# Side-chain preferences of a minibinder against adenosylcobinamide kinase

The starting design was a helical minibinder of 74 residues, modelled with its second, fourth and fifth helices against adenosylcobinamide kinase from Actinomycetota. All structures and binding outcomes described here were computed, and none was measured experimentally.

Target sequence: MDIRNSGKYIFLGGTRSGKSYLAEQAIATRHSQICYVATAPRAWISSDPDFAARVAEHQKRRGANWQTLELARPEDLYELIEKAQIPTLVDSVGGWIAHDDVFVPDFGRLEAAIRSCRAPLSFVAEEAGLAVHPKSQAARRYVDLLGQTNQAIAKCVDRVFFVAAGTATELFTPKFMEEGQ

Starting binder sequence: MVDIKKMSKEELKAYLEDYAKNPAKGKASEEFYALLKKPENIKIIRSYFSNDELDEIADGNIQLVGFFHEYIIQ

The two are predicted to dock like this:
Amino acid sequence: MDIRNSGKYIFLGGTRSGKSYLAEQAIATRHSQICYVATAPRAWISSDPDFAARVAEHQKRRGANWQTLELARPEDLYELIEKAQIPTLVDSVGGWIAHDDVFVPDFGRLEAAIRSCRAPLSFVAEEAGLAVHPKSQAARRYVDLLGQTNQAIAKCVDRVFFVAAGTATELFTPKFMEEGQ
Amino acid sequence: MVDIKKMSKEELKAYLEDYAKNPAKGKASEEFYALLKKPENIKIIRSYFSNDELDEIADGNIQLVGFFHEYIIQ
């Protein structure tokens, strides 16, 4: 058995791009047991009918058994990834970054956690880098952290997808960025 | 009971800015975001404020910035 093929993906997209549904479909097509990690602050999703509807849709999907896990603290994500025993979908990077006003991702820790993960692993991530750079300091920090985190994850996964209008294209590292090239 | 529908633009701006400076915890924070998520309130917020104005209103509060980007900003 060749365990080097972990099946690690990131799905990037804008608001209403369909990135979450495509990521969910991709992992559910390949696997019968899935851990769905909701990273958003509890305050955002508490009593949220759209979140509840998404969870209910997961439970109705034929052929897959979904376990929903709400991330209690943003720093818990590293160990959760390291110790994942079933295919895991992290939704979303933006919610993770916004989880706590003082939280700053430890990119080295994140990269190590992803590389050591033995289970299939997918991320849903917001793409905000095509917009005008925000004027406010907090908005600039959020967009910058989001971009930095997405780059750190993309270095560690097997495949990177850009999602728009309910469809996706794969992104590849250009040859000029490879060592000696 | 807070009713965004009854607020002027200036009152709503002040309400949101006050939250950005003095964010609630626990259930009070949950109630704040649940209020903003109501479809009628999203429409009001969008009608009053540009994306740049929303980013400025949330300045100093990463969680509120992230919320606006996820649920409000188009």

On the binder, Y33 and K37 of helix 2 and Q63, F67 and Y71 of helix 5 gathered around target W44. Binder I62, V65 and H69 lay against target Y142, while binder D55 and D59 reached target residues S136 to A139. Each mutant was compared with the baseline, the best design up to that point. Residues belong to the binder unless assigned to the target.

## Helices 4 and 2

The replacement D52N altered a helix 4 aspartate that only grazed target K135. Predicted binding was essentially unchanged, and the baseline stood. The asparagine made no lasting contact, suggesting that the charge at this peripheral site contributed little.

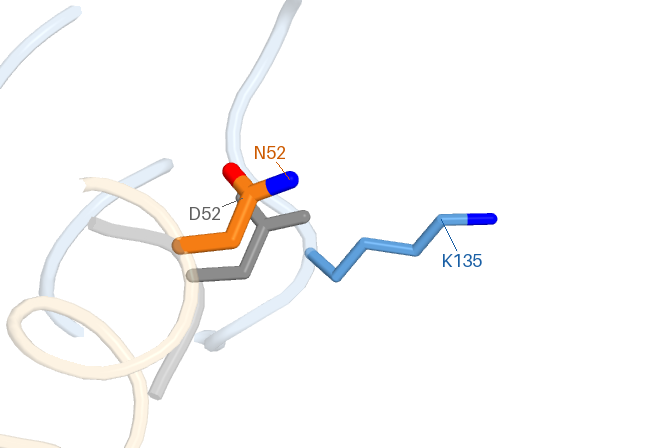
D52N beside target K135, with the old side chain in gray, the new one in orange and target residues in blue. Here and below, any dashes link polar atoms that lie close in one sampled model; the text follows the consensus of the predictions, so the two can differ.

K37R changed a helix 2 lysine that lay against target W44 and D48, hydrogen-bonding to the backbone of the former and forming a salt bridge with the latter. The mutant was predicted to improve binding and became the baseline. Arginine kept that hydrogen bond and salt bridge and also bonded to target S47, including its backbone. Its broad guanidinium group probably served more acceptors at once than the lysine amine could.

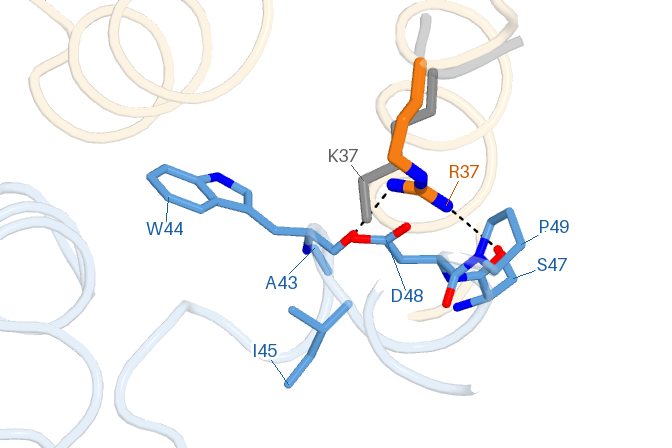
K37R with target W44, S47, D48 and their neighbours.

Y33H replaced the helix 2 tyrosine resting on target A43 and W44. This was predicted to impair binding and was discarded. Histidine touched the same residues, so the contacts alone did not explain the loss, although its smaller, more polar ring may have covered them less well.

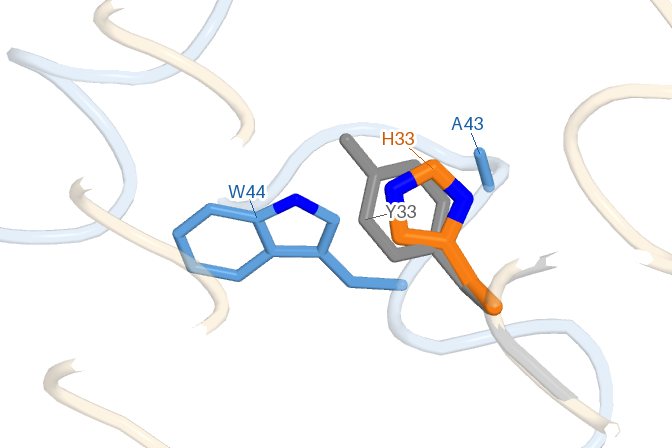
Y33H with target A43 and W44.

In the same helix, S29A removed the hydroxyl from a serine at the fringe of target A43. The mutant scored level with the baseline and was not retained. Alanine remained just as marginal, while R37 traded a hydrogen bond to target S47 for one to the backbone of target S46.

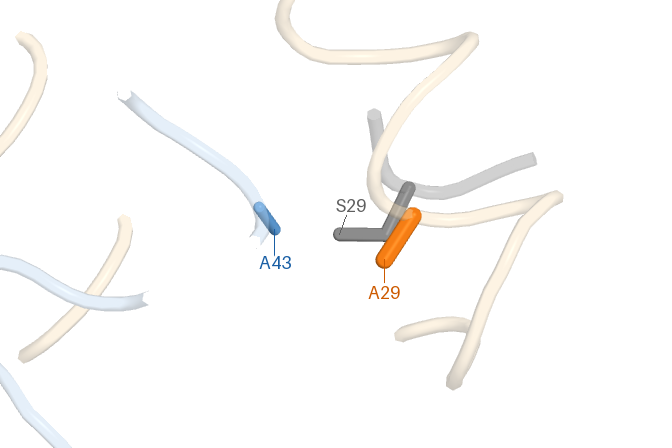
S29A beside target A43.

## Helix 5 and the surroundings of target W44

F67I put a branched aliphatic side chain in place of the helix 5 phenylalanine packed against target W44. It was predicted to diminish binding sharply and was dropped. The binder could no longer be placed with confidence, which suggested that hydrophobicity alone was insufficient here.

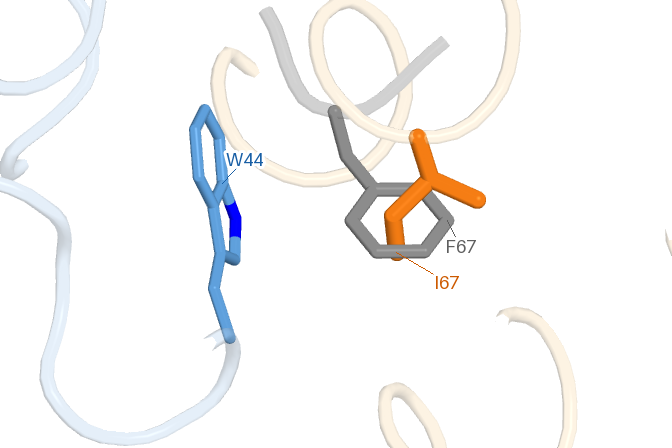
F67I, laid onto the earlier design's pose, with target W44.

E70I replaced a helix 5 glutamate that touched target W44 and sat near the like charge of target E126. Predicted binding hardly moved, so the baseline was kept. Isoleucine removed the charge pairing and packed against target W44, G94 and E126, but R37 lost a hydrogen bond to target S47. These effects may have offset each other.

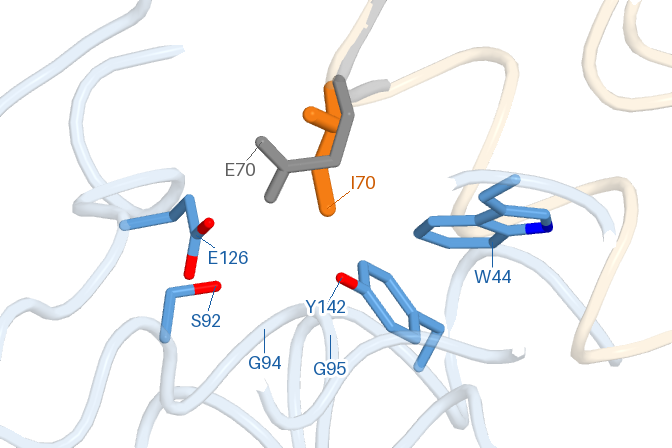
E70I among target residues including W44, G94 and E126.

F67S exchanged the phenylalanine on target W44 for a small polar residue. This mutant scored far below the baseline and was set aside. As with isoleucine, no reliable complex emerged. Both results pointed to a need for the large, flat ring, whether to meet the tryptophan or to support the binder's own fold.

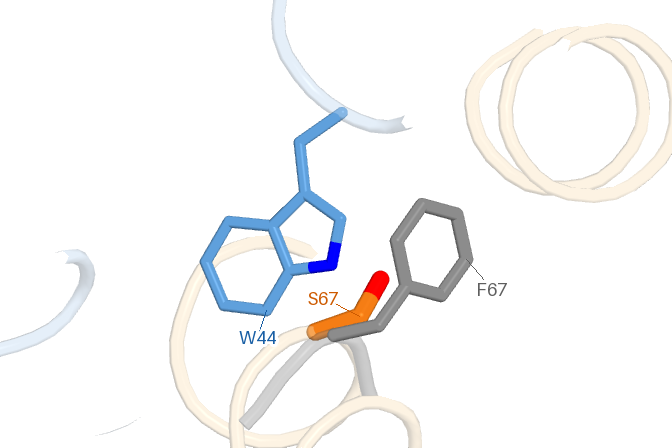
F67S with target W44.

E30Y+Y33E+E70M spanned helices 2 and 5. In the baseline, E30 formed a salt bridge with target R42, lay on target A43 and S46, and hydrogen-bonded to that serine; Y33 covered target A43 and W44; and E70 lay by target W44 and E126. The combination was predicted to impair binding severely and was rejected. Its pose was too uncertain to interpret. Placing a charge where the Y33 ring had been was one plausible cause, but no replacement was isolated.

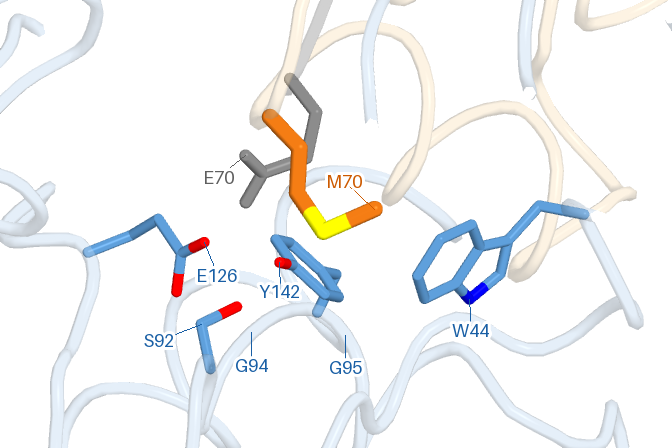
E70M among target residues including W44, G94 and E126.

I42A+H69R+E70I combined a helix 3 position that had no steady target contact with the histidine on target Y142 and the glutamate near target W44 and E126. Together the replacements were predicted to boost binding, and all three entered the baseline.

A42 stayed clear of the target. R69 still lay on target Y142 and hydrogen-bonded through its own backbone to target T15, while I70 packed against target W44, G94 and E126. In addition, I62 reached target A138, and Q63 bonded to the backbone of target A98. Because E70I alone had been neutral, the gain presumably required at least one of its partners, though their contributions could not be separated.

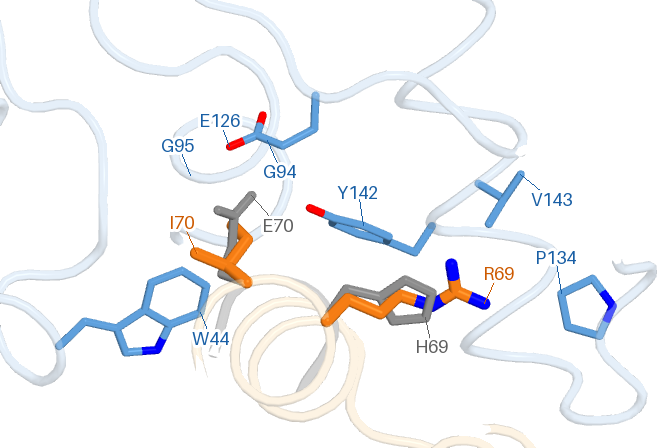
E70I and H69R with target W44, G94, E126, Y142 and nearby residues.

E30N+I62G+Y71W altered the glutamate on target A43 and S46, the isoleucine against target A138, R141 and Y142, and the tyrosine that touched target W44 and hydrogen-bonded to target D48. The mutant scored below the baseline and was not kept. N30 merely packed on target S46, G62 retained only its backbone bond to target D101, and W71 touched target W44 but lost target D48. Bonds from R37 to target S47 and from Q63 to target H99 also disappeared. Any of these losses could have contributed.

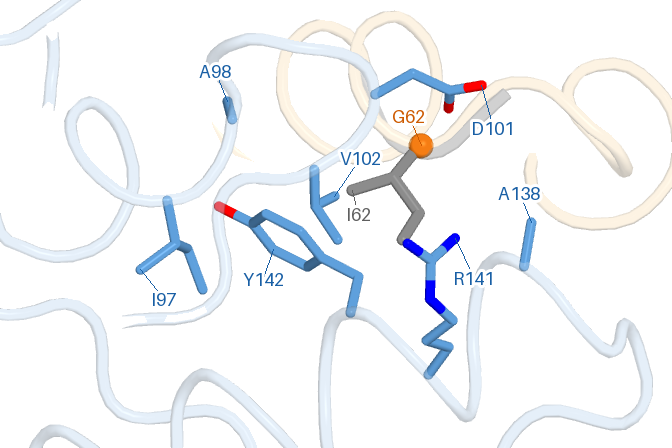
I62G with target residues including D101, A138, R141 and Y142.

Q63R+R69F+I70F lay wholly within helix 5. Q63 had nestled against target P41 and W44 and hydrogen-bonded to target A98, H99 and D101; R69 had met target T15 and Y142; and I70 had touched target W44, G94 and E126. A large drop in predicted binding followed, and the baseline stood. No dependable binding arrangement was found. Bulkier groups at positions 63 and 70 may have crowded the interface, but the cause remained unresolved.

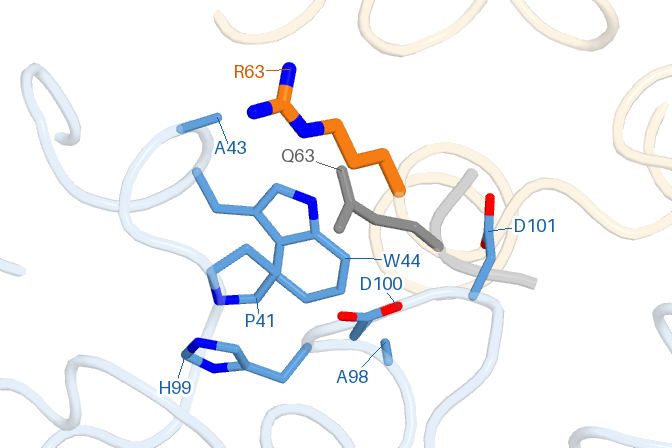
Q63R, laid onto the earlier design's pose, with target residues including P41, W44, A98, H99 and D101.

## The loop and the start of helix 5, near target D101

N61S shortened an asparagine in the loop before helix 5 that only brushed target D101 and A138. The replacement was predicted to improve binding and was carried forward. Serine formed a hydrogen bond to target D101, probably because its short side chain held a donor at a suitable distance from the aspartate.

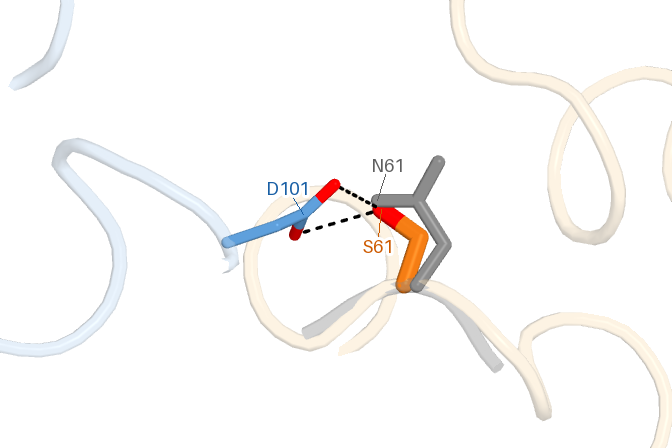
N61S beside target D101.

R37K+S61E+Y71F restored the original lysine in place of the arginine engaging target W44, S47 and D48. It also replaced the serine bonded to target D101 and the tyrosine bonded to target D48. The mutant fell far below the baseline and was discarded.

K37 formed a salt bridge with target D48 but lacked the bonds to target W44 and S47. E61 only skimmed target A138, and F71, having no hydroxyl, kept just the contact with target W44. I62 gained packing against target D100 and D101, but Q63 lost bonds to target A98 and D101. The earlier result at position 37 suggested that the reversion explained part of the decline.

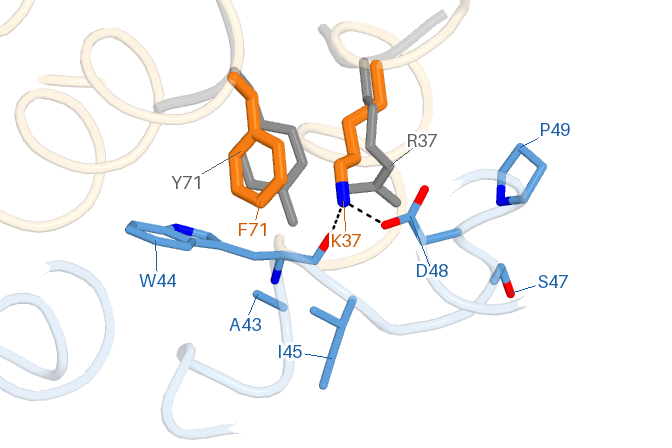
R37K and Y71F with target W44, S47, D48 and their neighbours.

E30G+S61T+I62M changed the glutamate resting on target A43 and S46, the serine bonded to target D101, and the isoleucine against target R141 and Y142. These replacements were predicted to diminish binding and were not adopted. G30 retained little contact, T61 failed to bond to target D101 despite its hydroxyl, and R46 came near the like charge of target R16. M62 extended its packing to target L145, but any benefit could not be judged in this combination.

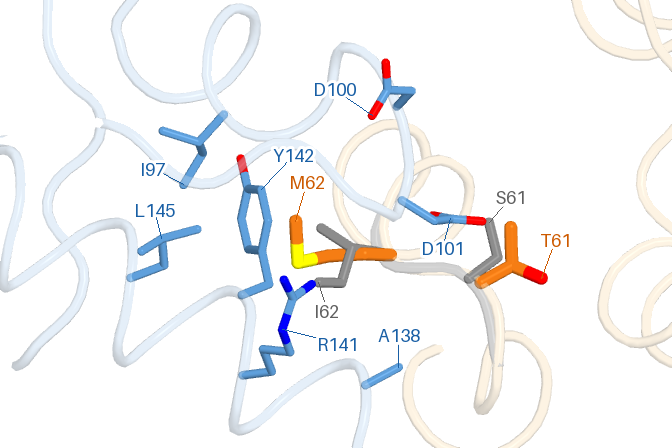
I62M and S61T with target residues including D101, R141, Y142 and L145.

I62E introduced a charge where isoleucine lay against target R141 and Y142 and bonded through its backbone to target D101. The mutant scored below the baseline, which was retained. Glutamate kept the backbone bond, touched target A138 and formed a salt bridge with target R141, but it lost target Y142. The ion pair apparently did not compensate for the nonpolar packing it displaced.

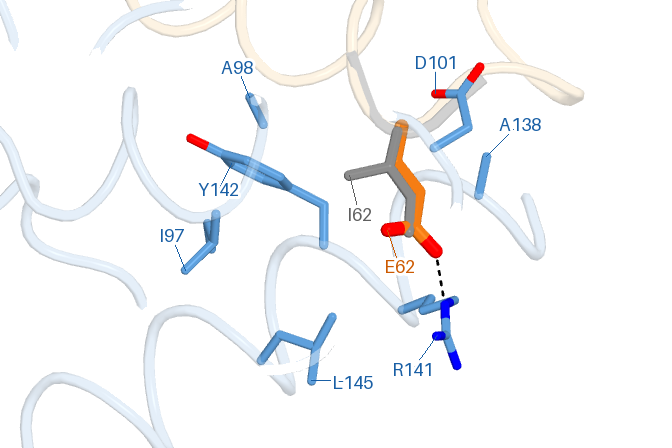
I62E with target residues including D101, A138, R141 and Y142.

G60T added a side chain to a loop glycine in slight contact with target A138. It was predicted to impair binding and was dropped. Threonine gained no further contact, and neighbouring D59 lost its packing on target S136 and its bonds to the backbone of target Q137 and A138. A salt bridge between E30 and target R42 appeared elsewhere. Glycine likely allowed a loop shape that a β-branched residue could not readily adopt.

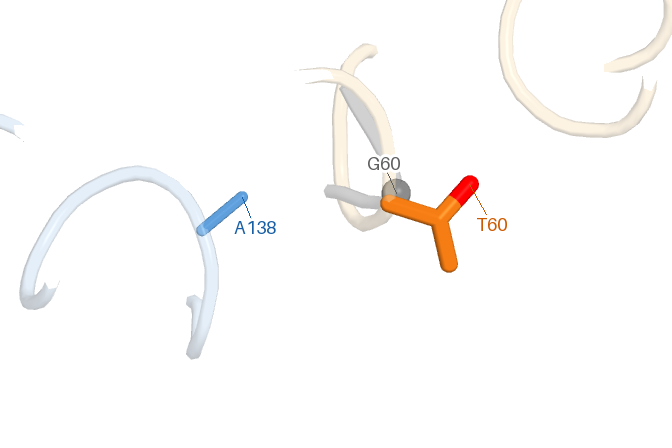
G60T beside target A138.

S61D placed a carboxylate where serine had hydrogen-bonded to target D101. This was predicted to diminish binding, leaving the baseline unchanged. The new aspartate sat near the like charge of target D101, and both the serine's bond and the Q63 backbone bond to that residue were lost. Repulsion together with the missing donor was the likely explanation.

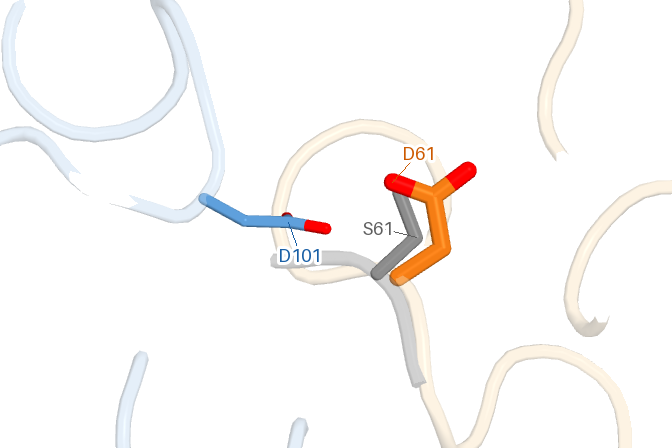
S61D beside target D101.

## The resulting design and the target's preferences

The best design overall was K37R+I42A+N61S+H69R+E70I. It scored far above the starting design, and its interface was predicted with confidence.

Final binder sequence: MVDIKKMSKEELKAYLEDYAKNPAKGKASEEFYALLRKPENAKIIRSYFSNDELDEIADGSIQLVGFFRIYIIQ

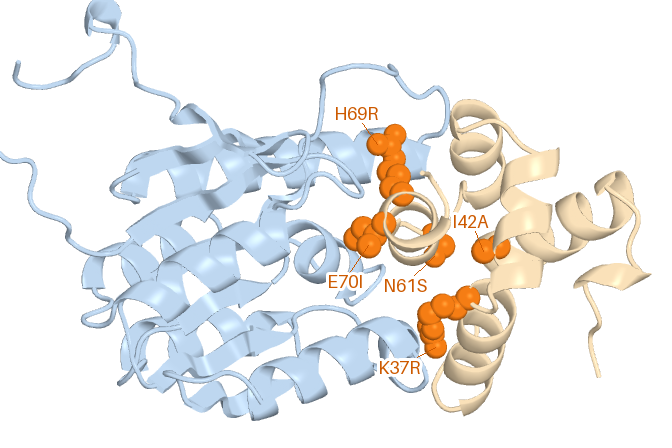
The whole final complex, with the target in pale blue, the binder in pale orange and the side chains that differ from the start as orange spheres.

The predictions favored aromatic cover for target W44, above all phenylalanine at binder position 67, along with tyrosine at 33. The adjacent target S47 and D48 were best served by arginine at 37. Near target D101, the predictions preferred serine at 61 and glycine at 60, the latter apparently positioning D59 against the target backbone. Against target R141 and Y142, nonpolar isoleucine at 62 fared better than a salt-bridging glutamate.

Support for other positions was less direct. E30, Q63 and Y71 were replaced only in combinations, all of which lowered predicted binding, while A42, R69 and I70 were favored only as a set. The single replacements at peripheral positions 29 and 52 made little difference. On these predictions, a binder should avoid losing the ring at 67, shrinking the ring at 33, adding a branched side chain at 60, or placing an acid at 61 or 62.